Q: What is the target, and where does the binder sit on it?

A: It is a mobile element protein from Microbulbifer agarilyticus, or possibly one domain of it. The site spans strands rich in aromatic residues, neighbouring loops and a helical stretch.

Q: The target sequence is: MNQIWVGDVTYLWVNDHWRYLATIMDKYSRKIVGWSLSIKRDVNLTLAAFKRASRNRLLQPGLYFHSDRGSEYVALKYQKWLKKNGVTQSMNRKKVMNDNAEMKSFFHQFKAERFHKNEYATEKELRAMIVEYIGFYNQKRIHSSLGYLSPNDYEVTFG

The starting design, a 63-residue minibinder, is: LKVPFDDEQEVDFDEDDHLSADDMDVIGLFAKANGGALSPREVLIVYNSPEFREALREYRRRR

Predicted starting complex, target first:
Amino acid sequence: MNQIWVGDVTYLWVNDHWRYLATIMDKYSRKIVGWSLSIKRDVNLTLAAFKRASRNRLLQPGLYFHSDRGSEYVALKYQKWLKKNGVTQSMNRKKVMNDNAEMKSFFHQFKAERFHKNEYATEKELRAMIVEYIGFYNQKRIHSSLGYLSPNDYEVTFG
Amino acid sequence: LKVPFDDEQEVDFDEDDHLSADDMDVIGLFAKANGGALSPREVLIVYNSPEFREALREYRRRR
Repeated sequence: MNQIWVGDVTYLWVNDHWRYLATIMDKYSRKIVGWSLSIKRDVNLTLAAFKRASRNRLLQPGLYFHSDRGSEYVALKYQKWLKKNGVTQSMNRKKVMNDNAEMKSFFHQFKAERFHKNEYATEKELRAMIVEYIGFYNQKRIHSSLGYLSPNDYEVTFG
Repeated sequence: LKVPFDDEQEVDFDEDDHLSADDMDVIGLFAKANGGALSPREVLIVYNSPEFREALREYRRRR
């Protein structure tokens, strides 16, 4: 746990406007450890997700953080904050197609299981759904790669 | 407004900084047709598609 975190963003078209969801996953357990939702696609989105993860987990020097090369992750403010906190940042190499496979699976499941099946009248409703789905994913979603345990159960068992 | 998303298609994430507000509005129509969500990679695939260029041209004609 807390050795490699993976970050990614998905772009949500809600009520004819963009919303941007950034998530952070612990690669060991597949647990979603942080997230942020914003109307702006910028460094504040990704930094807020990381700060939430660091509040939920004990951030220790030597952590690796991996992402794509999106502008949200290449911004100097993001890189400086991670470096100040002892986090080594890496980004997708064009040749490594599977670095984010678990996160892509999370977003696919999020969209298919919850996002596509609902409409959201307010930002508060959208945020409430995200909180609920992440809770369900962490507590209930089993994974064959984890020996058919949920992320939470995997961390309790092997953490 | 369907664009095939090829997992092997290379995208240039430097283009991410070139997406204007009009570009994003038009890409939103593609997102709506694709279940209301796109990844950053899928946004760039749409941006570089002939379908997007046609949709952008129509968008600008009406504005």

How are its mutants judged?

A: Each is compared with the parent, the best design so far. All structures and effects on binding are computed, not measured, and reflect how a structure prediction model rates the interface.

Q: What does K32E, in the binder's second helix, do?

A: It is predicted to impair binding severely. Lys32 lies against the target's Trp13, whereas the mutant cannot be placed reliably on the target. Glutamate may cover the ring less well and be repelled by the target's nearby Asp16.

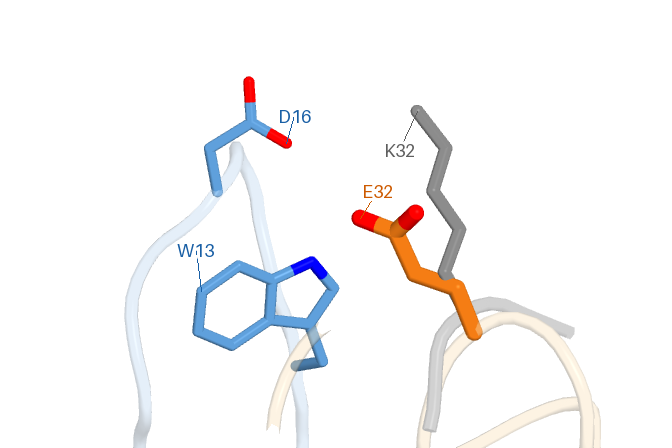
K32E overlaid on the parent's pose, with the old side chain gray, the new one orange, and target residues Trp13 and Asp16 blue. Each close-up shows one of several predicted models, with close polar atoms joined by dashes; the description keeps to bonds found in a majority of the models.

Q: What about V11L, in the loop before the first helix?

A: Computed binding goes down. Neither side chain touches the target consistently, but the binder's Phe13 loses its contact with target Asp68, and the binder's Asp16 stops hydrogen bonding to target Ser71. The effect seems indirect, perhaps a shift of the loop.

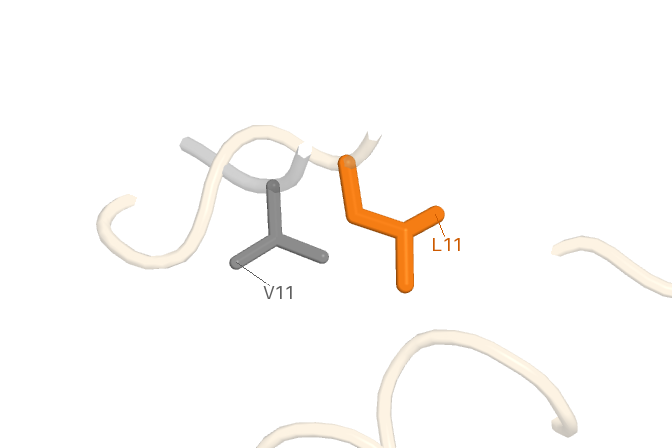
V11L, with no target residue near enough to draw.

Q: And L38P, in the binder's strand?

A: The modelled interface deteriorates sharply, leaving no dependable binding mode. Leu38 forms a backbone-to-backbone hydrogen bond with the target's Tyr11. Proline has no amide hydrogen and fits strands poorly, so it probably breaks this pairing.

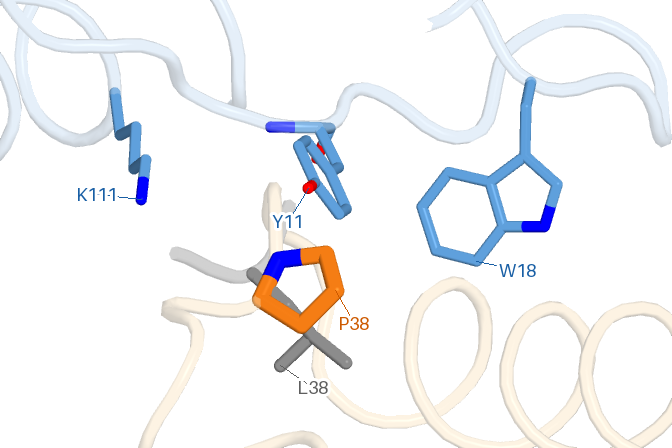
L38P on the parent's pose, with target Tyr11, Trp18 and Lys111.

Q: How does G36M, in the loop just before that strand, fare?

A: This mutant is expected to be a far weaker binder. The Gly36 backbone hydrogen bonds to that of the target's Trp13, and with methionine the binder's position becomes uncertain. The loop may need glycine's flexibility or small size to come so close.

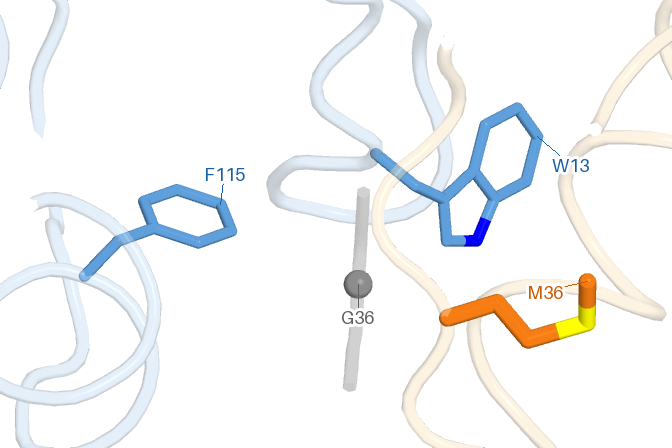
G36M on the parent's pose, with target Trp13 and Phe115.

Q: What happens with E10Q, back in the early loop?

A: It is predicted to be deleterious. Glu10 makes a salt bridge with the target's Lys94, while neutral glutamine finds no lasting partner. The binder's Phe13 also loses its packing against target Asp68 and Arg69, so the charge pair may hold this region in place.

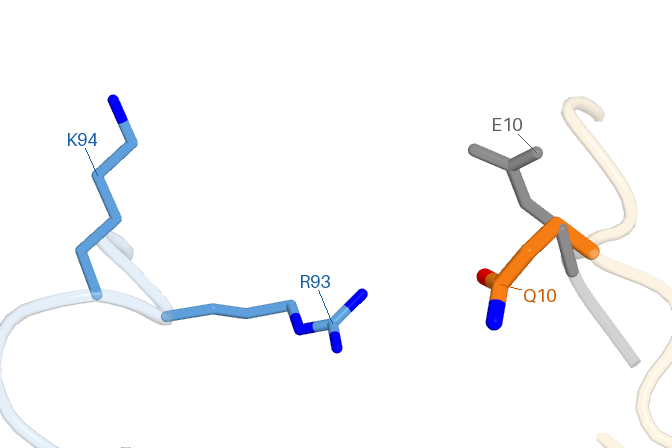
E10Q beside target Arg93 and Lys94.

Q: What does F13N do in the first helix?

A: It lowers computed binding. Phe13 rests against the target's Asp68 and Arg69, but asparagine only grazes Asp68. Nearby polar contacts rearrange, with the binder's Asp17 gaining target Arg41 and Ser71, apparently without making up for the ring's broad surface.

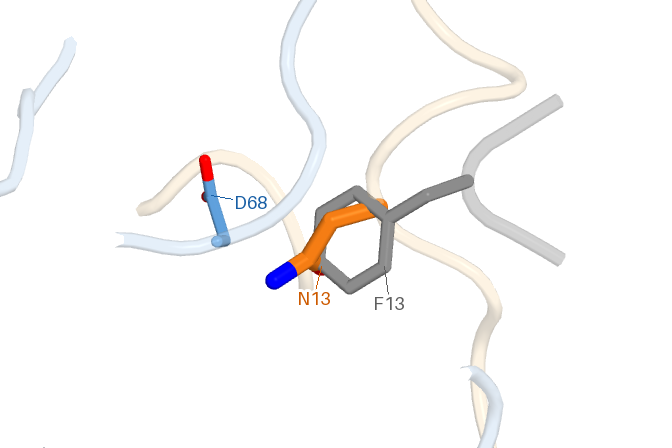
F13N near target Asp68, with the parent overlaid on the new pose.

Q: And V43D, in the third helix?

A: Computed binding falls steeply. Val43 sits against the target's Tyr11, and the mutant has no convincing docked arrangement. Burying a carboxylate against an aromatic ring is likely to be costly.

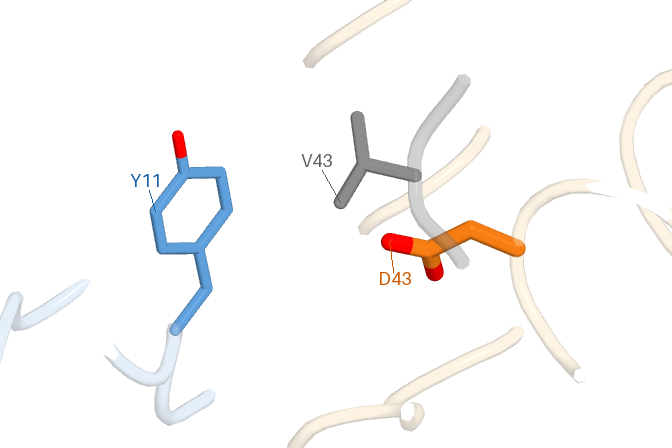
V43D on the parent's pose, with target Tyr11.

Q: What about L19Q, between the first two helices?

A: It is predicted to be strongly deleterious, with no reliable placement of the binder. Leu19 only brushes the target's Arg41, so its contacts don't explain this. It may support the binder's own fold.

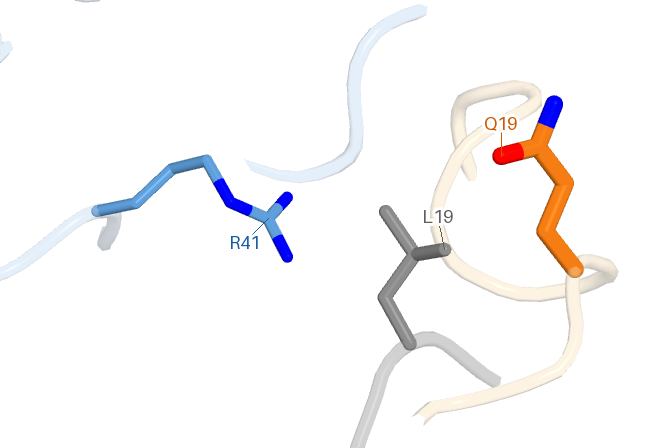
L19Q on the parent's pose, with target Arg41.

Q: How does M24E, in the second helix, compare with the parent?

A: A much weaker binder is expected. Met24 nestles against the target's Tyr11 and Trp18, and its backbone hydrogen bonds to Trp18. The mutant's pose is uncertain, plausibly because these rings suit a flexible nonpolar chain better than a charged one.

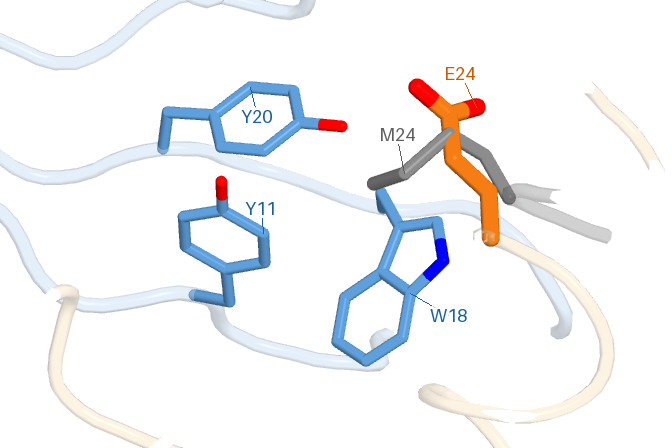
M24E with target Tyr11, Trp18 and Tyr20.

Q: Returning to position 32, what does K32W do?

A: The modelled interface deteriorates greatly, and no trustworthy pose replaces the one with lysine against target Trp13. Since both glutamate and tryptophan do poorly, the position may need lysine's slender chain, its positive charge, or both.

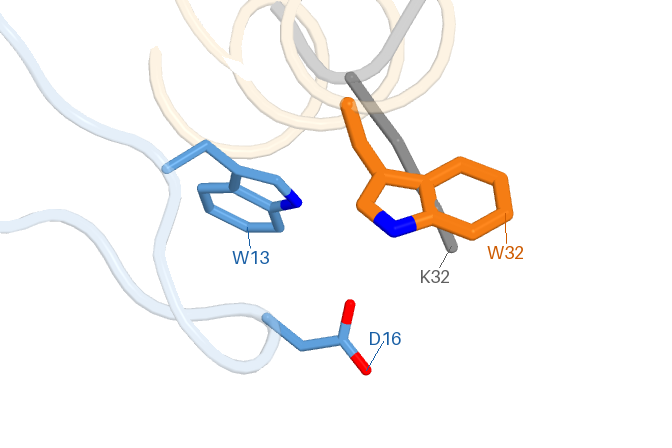
K32W on the parent's pose, with target Trp13 and Asp16.

Q: And G28A, in the same helix?

A: It is predicted to impair binding heavily. Gly28 lightly touches the target's Trp13 and Trp18, and with alanine the complex is no longer well defined. Even a methyl group may keep the helix from settling against these rings.

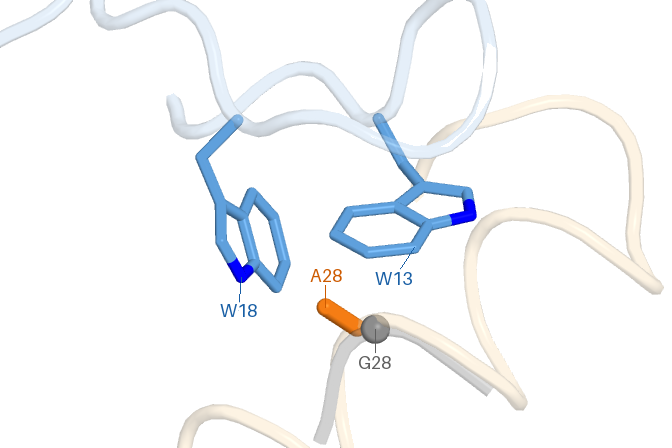
G28A on the parent's pose, with target Trp13 and Trp18.

Q: What comes of A37K, in the strand?

A: Computed binding drops a long way. Ala37 tucks against the target's Lys111 and Phe115, whereas the mutant finds no clear placement. Lysine probably crowds this space and brings like charges together.

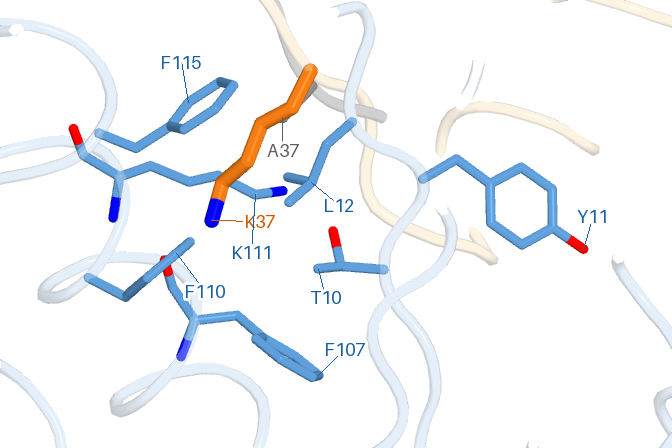
A37K on the parent's pose, with target residues including Phe107, Lys111 and Phe115.

Q: What about G28V?

A: This too is expected to be a far weaker binder, without a credible pose. Branched valine replaces a glycine that just meets target Trp13 and Trp18. Together with the alanine result, this suggests there is no room for a side chain.

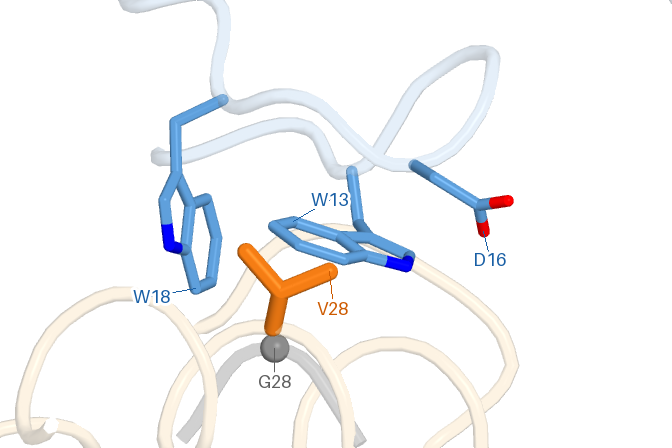
G28V on the parent's pose, with target Trp13, Asp16 and Trp18.

Q: How does D16L, in the first helix, fare?

A: It is predicted to improve binding, and this mutant becomes the parent. The binder's Asp16 has a salt bridge to target Arg41 and hydrogen bonds to Ser71, but lies near the target's negative Glu72. Leucine keeps the backbone hydrogen bond to Arg41 and leans on target Tyr11, while the binder's Asp17 takes over the salt bridge and a bond to Ser71.

Elsewhere, binder Gly28 gains a backbone hydrogen bond to target Trp13, while binder Phe13 and Gly35 lose contacts with target Arg69 and His116, respectively. The benefit may come from trading charge repulsion for nonpolar packing while a neighbour satisfies the polar partners.

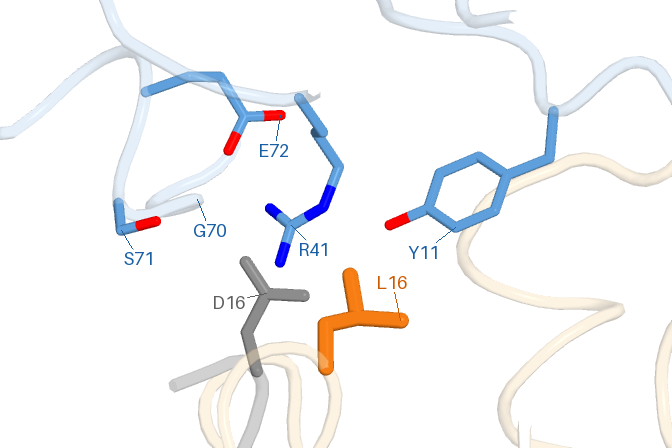
D16L with target Tyr11, Arg41, Gly70, Ser71 and Glu72.

Q: What does P40T, at the start of the third helix, do to this parent?

A: The modelled interface improves, making D16L/P40T the parent. Pro40 rests on the target's Val9 and Tyr11. Threonine retains the Tyr11 contact and hydrogen bonds to the Val9 backbone, and the binder's Glu42 now meets target Phe107. Threonine probably suits this spot because it can both pack and donate a hydrogen bond.

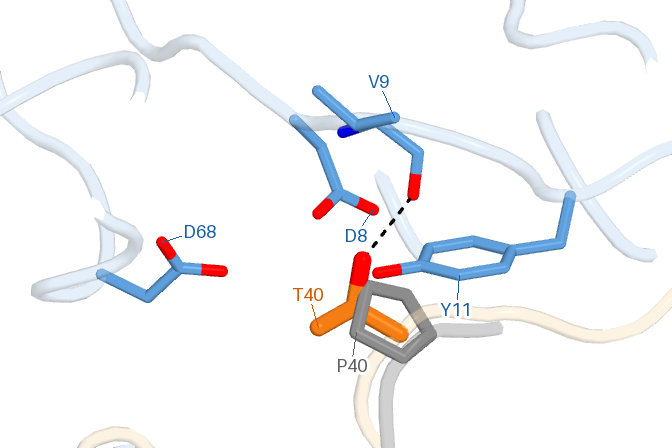
P40T with target Asp8, Val9, Tyr11 and Asp68.

Q: And N34Q, in the loop after the second helix?

A: It is predicted to be about neutral, so the parent keeps Asn34. Both residues hydrogen bond to the target's Lys111 through their backbone, which may be why side-chain length matters little.

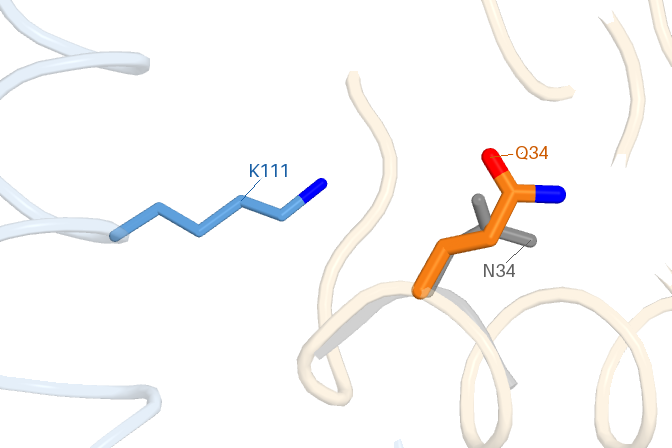
N34Q beside target Lys111.

Q: What happens with L38K, in the strand?

A: Computed binding goes down sharply, and the binder adopts a different pose. The backbone pairing with target Tyr11 disappears, and lysine merely skims target Trp13. Unlike proline, lysine keeps its amide hydrogen, so leucine's nonpolar side chain probably helps position the strand as well.

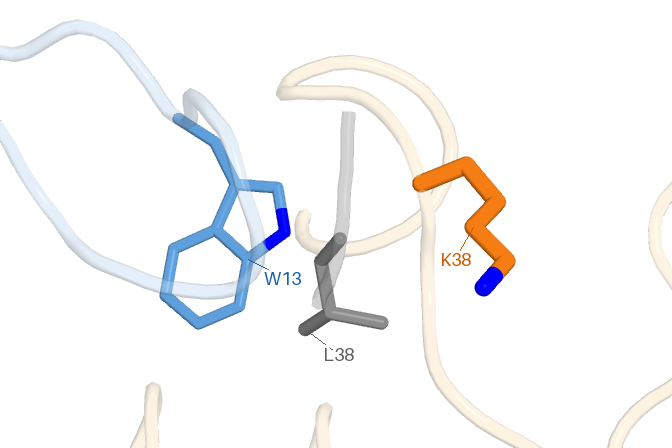
L38K near target Trp13, with the parent overlaid on the new pose.

Q: Which design is best overall?

A: It is D16L/P40T, which has a confidently modelled interface and is expected to be a much stronger binder than the starting design.

Its sequence is: LKVPFDDEQEVDFDELDHLSADDMDVIGLFAKANGGALSTREVLIVYNSPEFREALREYRRRR

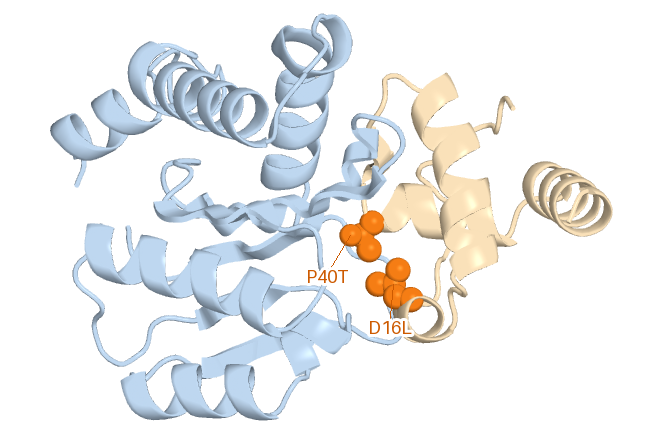
The final complex, with the target pale blue, the binder pale orange, and the D16L/P40T side chains as orange spheres.

Q: What does this target want from a binder?

A: The predictions favor close nonpolar cover for the target's Tyr11, Trp13 and Trp18, supplied by the binder's Met24, Ile27, Ala31 and Val43, along with Lys32. They also favor backbone pairing from binder Gly36 and Leu38 to target Trp13 and Tyr11, with glycine at binder positions 28 and 36 and alanine at 37, where space appears tight.

Around that core, they favor a threonine at 40 that reaches the target's backbone, an aromatic ring at 13 and a negative charge at 10. Leucine is preferred to aspartate at 16, although its packing against target Tyr11 does not persist in the final model.

They argue against putting acidic side chains on the aromatic patch, adding bulk at positions 28, 32, 36 or 37, placing proline or lysine in the strand, and making the binder's Leu19 polar, even though it hardly meets the target.